Side-chain swaps in a minibinder against a Paenibacillus acyl carrier protein

This site on the Paenibacillus acyl carrier protein poses a problem of mixed chemistry. Exposed hydrophobic side chains lie among charged residues, and the neighbouring loops present polar backbone groups. A binder has to cover the nonpolar surface without stranding polar atoms away from water. Here a 93-residue minibinder is varied, and each design is compared with the template, meaning the best design so far. All structures and effects on binding are computed rather than measured, and may be mistaken.

Target sequence: MSHNEEMVIRIVQDVVLKLYKDKVTLQSKLRDHLGIDSINMIAIAAHLKEEGYDVISVSGEYDFATVETVKDIVDIINEMQPQV

Starting binder, the first template: SKKKREELAKFAAKDLKAYLKRLKEEAKKAGDKKREKNIELALKYASEVVIKAFKNGKAIKEYKKLKEEIDGLSDEEIAKKLEEFFDKHFGLF

Computed backbone of the complex, before any changes:
């Protein structure tokens, strides 16, 4: 498992309800399987920004709102260069 | 215009922050510490989220209509309409 995969899984685990924590996999659907709502999506994005991946940036080309699975987040992060 | 979009986004961000503060109080009363923390993070980035969403002209048009619809409504009615709007355009609910 890659560094970015481990990081994203930890962030999602930190955000979800306790009952979903053990259900977080790369294939997990954030809304359908993990019960994530928009507030939790913003919280995930905030954690990623603190790790140097500013997915909220208004000038960025990434559309975080279309993310469906945990893997989709990892794919976005893998294409980004961390913010200094 | 771009300047007008940014001004509308500032108003919408104020609305979103007010709503999120209300949800935070509800989470505190329910003892839901994780929800409270997630809402705090959403508050921190609310303006950036709204500005990004308002690159979409559809969200702007619907926000303008919403502001006209809430004129004269009670605080509770306004909160419900804002919830529906933010859920639709930011997936907040």
């Amino acid at each position: 498992m890659s560094h970015n995969e481990e990081m994203v899984i930890r962030i999602v685990q930190d955000v979800v309800l306790k009952l979903y924590k053990d259900k977080v996999t790369l294939q997990s659907k954030l809304r359908d399987h993990l019960g994530i709502d928009s507030i939790n999506m913003i919280a995930i994005a905030a954690h990623l920004k603190e790790e140097g991946y500013d997915v909220i940036s208004v000038s960025g080309e990434y559309d975080f709102a279309t993310v469906e699975t945990v893997k989709d987040i990892v794919d976005i992060i893998n294409e980004m260069q961390p913010q200094v | 215009s771009k300047k007008k979009r940014e001004e509308l986004a500032k108003f919408a961000a104020k609305d979103l922050k007010a709503y999120l503060k209300r949800l935070k109080e509800e989470a505190k009363k329910a003892g839901d510490k994780k929800r409270e923390k997630n809402i705090e993070l959403a508050l921190k980035y609310a303006s950036e989220v709204v500005i990004k969403a308002f690159k979409n002209g559809k969200a702007i048009k619907e926000y303008k209509k919403l502001k006209e619809e809430i004129d004269g409504l009670s605080d509770e009615e306004i909160a419900k309409k804002l919830e529906e709007f933010f859920d639709k355009h930011f997936g907040l609910f």

Design 1. K52L is predicted to impair binding severely. In the template, K52 on the binder's second helix hydrogen bonds to the backbone of target V55 and Y62 and lies against target I56. Leucine offers a hydrocarbon surface but is shorter and has no side-chain donor. The new complex cannot be placed with confidence, so its contacts are unreadable. A reasonable inference is that the lysine anchors the helix to this target loop. The template stays.

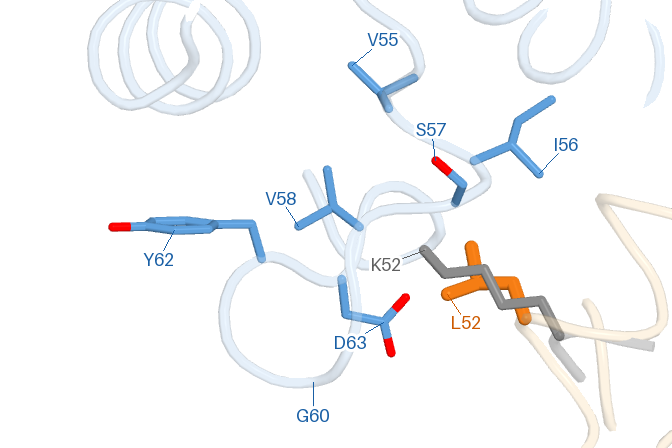
K52L beside target V55, I56 and Y62, with the old side chain gray, the new one orange and target residues blue. Here and below, any dashes link polar atoms that lie close in one sampled model; the discussion ignores those that don't recur across predictions.

Design 2. I39V leaves predicted binding essentially unchanged. This second-helix residue rests on the target's own I39, and valine keeps that contact despite being one carbon smaller. Binder L23 now reaches the same target residue. Either branched side chain seems adequate here, and the template keeps isoleucine.

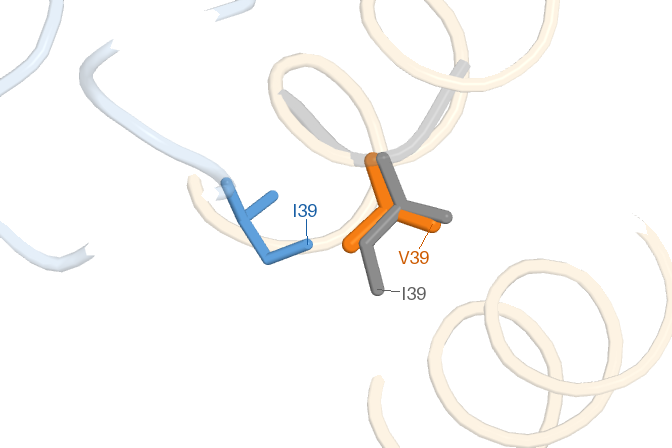
Binder swap I39V beside target I39.

Design 3. V49F underperforms in silico. On the second helix, V49 sits against target I42. Phenylalanine holds that contact and extends to target A45 and I56, and binder L23 meets target I39, but binder L41 loses target A43. The ring may be too bulky for this space, nudging the helix out of its fit, so touching more residues brings no benefit. Valine stays.

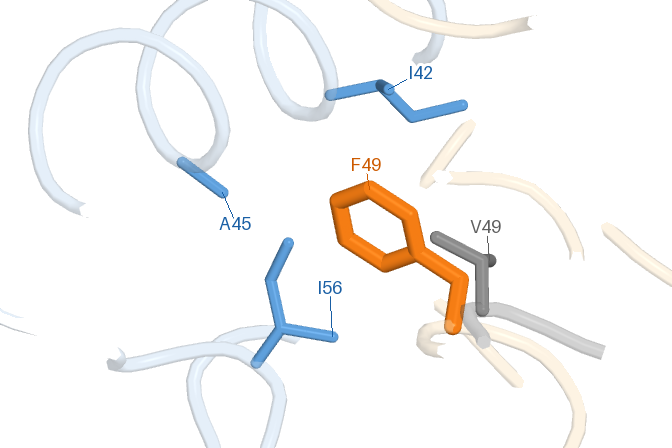
V49F with target I42, A45 and I56.

Design 4. L92N is predicted to improve binding. Leucine, in the binder's C-terminal loop, has no consistent partner on the target. Asparagine settles against target A65, and neighbouring binder F93 gains a backbone-to-backbone hydrogen bond with target F64. A small polar amide plausibly suits the exposed backbone of this target loop better than leucine does, letting the tail lie closer. This design becomes the template.

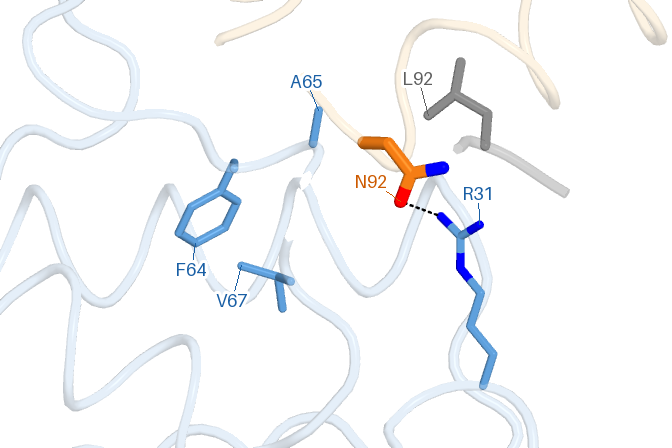
L92N near target F64, A65 and V67, with the old binder laid onto the new pose.

Design 5. With F93Y, predicted binding is impaired. The binder's terminal phenylalanine nestles among target I42, A45, I56 and F64. Tyrosine loses I42, and its backbone hydrogen bond moves from F64 to A65. Binder N92 leaves target A65, while hydrogen bonds from binder K52 to the target S57 backbone and from the binder D87 backbone to target S38 disappear. The added hydroxyl probably fits poorly in this nonpolar patch and displaces the tail. Phenylalanine is kept.

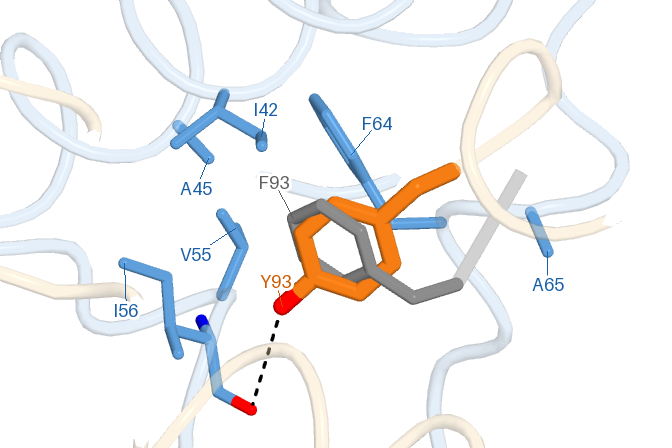
F93Y among target I42, A45, I56, F64 and A65.

Design 6. L20I underperforms the template in silico. Both isomers, on the binder's first helix, contact target I39, so the visible differences lie elsewhere. Binder L23 gains target I39, and binder K34 gains target D14 and the Q13 backbone. Meanwhile binder K37 loses its salt bridge to target D14, binder I39 loses target I39, and binder L41 loses target A43. Branching closer to the backbone may alter how the first two helices sit together. The swap is dropped.

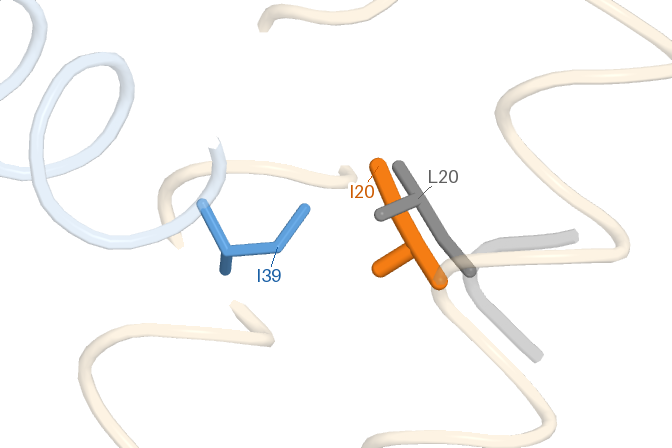
L20I beside target I39.

Design 7. A42L is predicted to impair binding. The alanine, on the second helix, faces target I42. Leucine spreads over target I39, I42 and A43, and binder K34, N38 and L41 pick up target D14, H47 and E50, respectively. However, binder R35 loses both target I39 and its salt bridge to D37, and the bridge from binder K37 to target D14 breaks. The larger side chain likely acts as a wedge where the helices approach closely. Alanine remains.

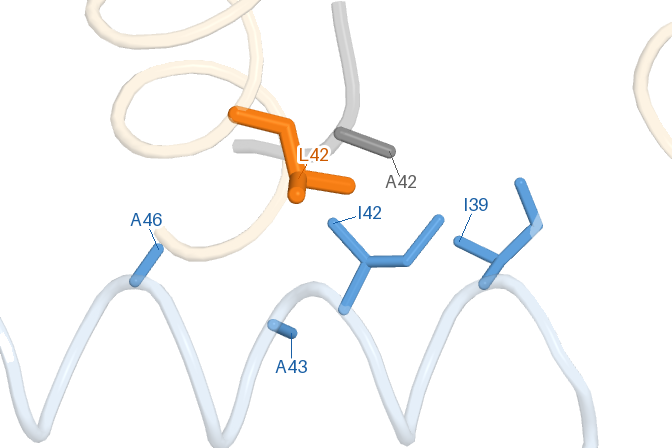
A42L facing target I39, I42, A43 and A46.

Design 8. K34V outperforms the template in silico. The lysine, early in the second helix, hydrogen bonds to the backbone of target D14 and V16. Valine only grazes target V15 and V16, and the salt bridge from binder K37 to target D14 also goes. The contacts do not explain the gain, although a compact nonpolar group may be cheaper to hold beside these valines than a flexible charged one. V34 is carried forward.

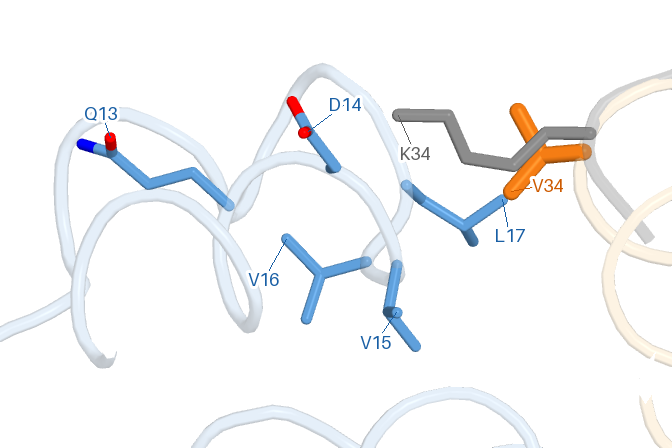
K34V near target D14, V15 and V16.

Design 9. I60V and F90L together are predicted to improve binding. Position 60, on the third helix, has no lasting target contact with either side chain. Position 90, on the fourth, skims target S38 and I42 both before and after. Both swaps reduce hydrophobic bulk, which might ease packing within the binder, but the contacts offer no explanation and neither swap can be credited alone. Both enter the template.

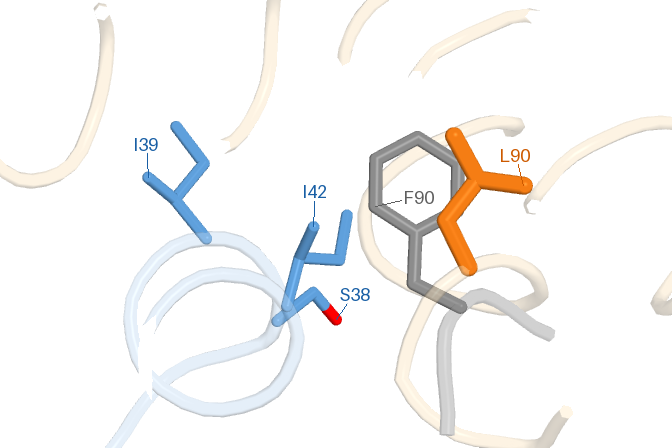
F90L near target S38, I39 and I42.

Design 10. For G91M, the prediction is improved binding. Glycine, at the end of the fourth helix, offers only a backbone hydrogen bond to target S38. Methionine instead lies against target R31, I36, D37 and M41. Binder D87 gains a salt bridge to target R31 and a hydrogen bond to the S38 backbone, and binder K52 meets target D63. Lost are the salt bridge from binder E48 to target K49, the packing of binder K55 on target V58, and the backbone bond from binder F93 to target F64. A flexible nonpolar side chain apparently fills space that glycine leaves empty, outweighing those losses. This is the new template.

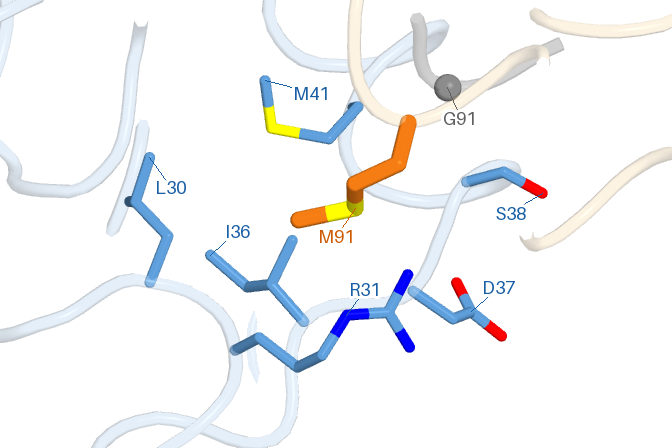
G91M among target R31, I36, D37, S38 and M41.

Design 11. E84K makes no appreciable difference in silico. Neither glutamate nor lysine at this fourth-helix position holds a contact with the target, so the reversed charge probably lies too far away to matter. The template is unchanged.

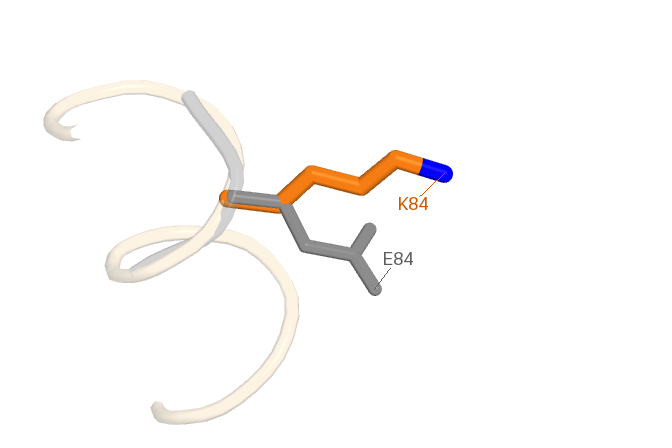
E84K, with no target residue close enough to be drawn.

Design 12. L82E is neutral for predicted binding. This fourth-helix position is off the interface with either side chain, and the only gain is that binder I39 touches target I39 again. Trading a hydrophobe for an acid here has little evident effect on the complex. Leucine is retained.

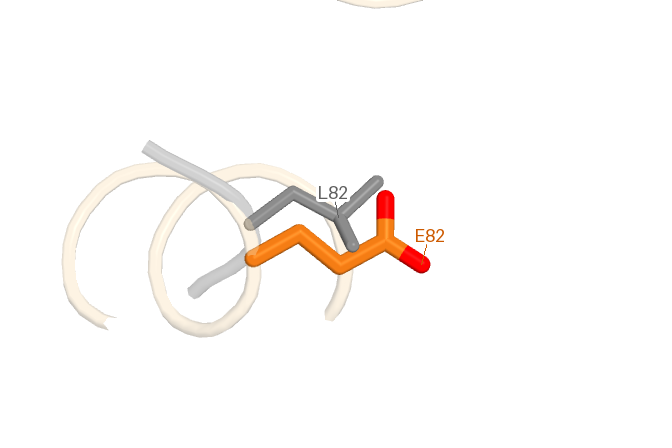
L82E, with no target residue near enough to show.

Design 13. K37R combined with N92L underperforms in silico. On the second helix, K37 just brushes target H47, and arginine finds no stable partner. In the current template, N92 hydrogen bonds to the backbone of target F64 and V67 and rests on A65. Leucine cannot make those bonds and only lightly touches target M41, F64 and A65. Binder K52 loses target D63 and its bond to the Y62 backbone, and binder M91 loses target I36, though the salt bridge from binder E48 to target K49 returns. Losing the amide is a plausible cause, in line with design 4, but K37R may contribute. Neither swap is kept.

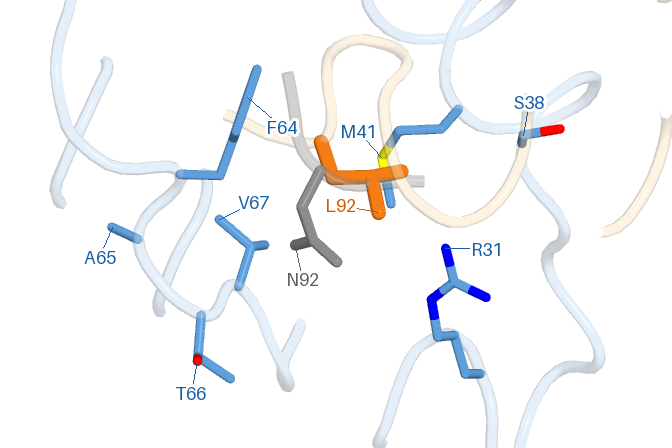
N92L near target M41, F64, A65 and V67.

Design 14. S47D performs on a par with the template in silico. Although it belongs to the second helix, which supplies much of the interface, position 47 engages the target as neither serine nor aspartate. The added charge presumably goes unnoticed by the target, and serine stays.

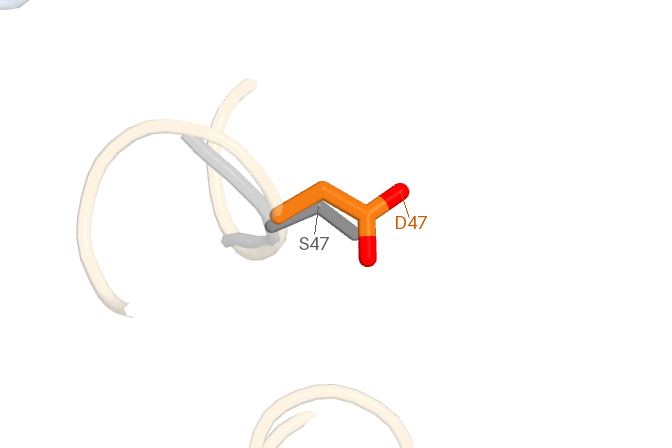
S47D, with no target residue within drawing range.

Design 15. Predicted binding holds level with K61E. This third-helix residue has no regular target partner before or after, which probably explains why changing its charge matters so little. The template keeps lysine.

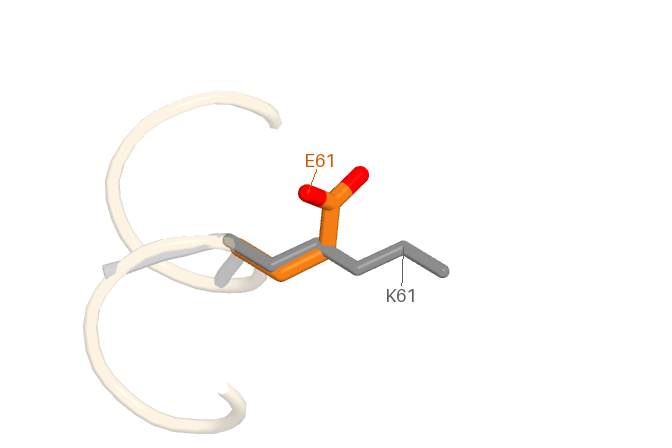
K61E, with no target residue close enough to appear.

Design 16. I51A with D75Q neither improves nor impairs predicted binding. On the second helix, I51 leans on target V58, which alanine scarcely reaches. Position 75, on the fourth helix, stays clear of the target. Binder K55 regains target V58 and binder L90 closes on target I42, perhaps offsetting the lost bulk, though the two swaps cannot be separated. Neither is adopted.

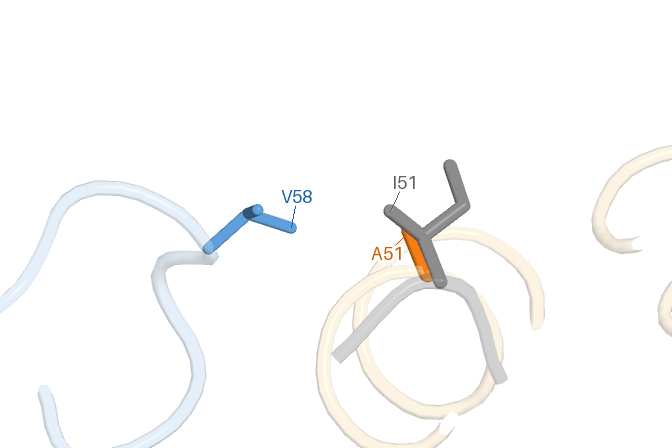
I51A beside target V58.

The best overall is design 10, carrying K34V, I60V, F90L, G91M and L92N. It outperforms the starting binder by a wide margin in silico, and its interface is predicted with confidence.

Final sequence: SKKKREELAKFAAKDLKAYLKRLKEEAKKAGDKVREKNIELALKYASEVVIKAFKNGKAVKEYKKLKEEIDGLSDEEIAKKLEEFFDKHLMNF

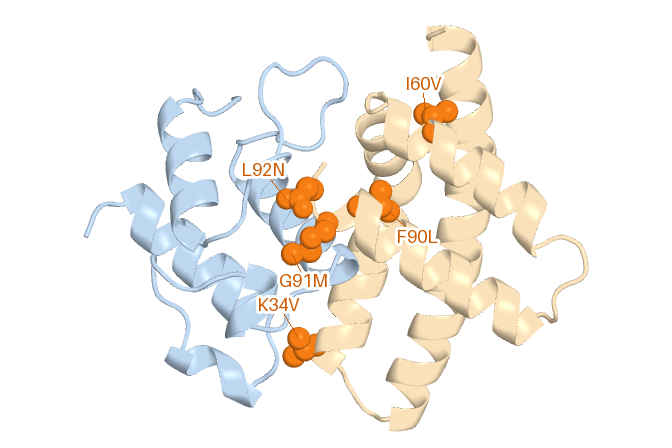
The final complex, with the target pale blue, the binder pale orange and side chains that differ from the start as orange spheres.

The predictions favor a binder that lays a closely fitted helix across target I39, I42, A43 and A46. That means a small alanine at binder position 42 and a modest valine at 49, with leucine at 20 supporting from the first helix. Binder R35, N38, L41 and Y45 also carry this face, supplying a salt bridge, a backbone hydrogen bond and packing, though none is varied here. At its edge, valine is preferred to lysine at 34.

The target's loops appear to want polar partners for their backbone: lysine at binder position 52 for V55 and Y62, and asparagine at 92 for F64 and V67. Flanking that asparagine, the predictions favor methionine at 91 against target I36 and M41, with binder D87 pairing with target R31, and phenylalanine at 93 against target M41, I42 and A45. Charge changes away from the interface offer little. The changes to avoid, by these predictions, are extra bulk at binder 42 or 49, isoleucine at 20, a hydroxyl on the ring at 93, and leucine in place of the hydrogen-bond donors at 92 and especially 52.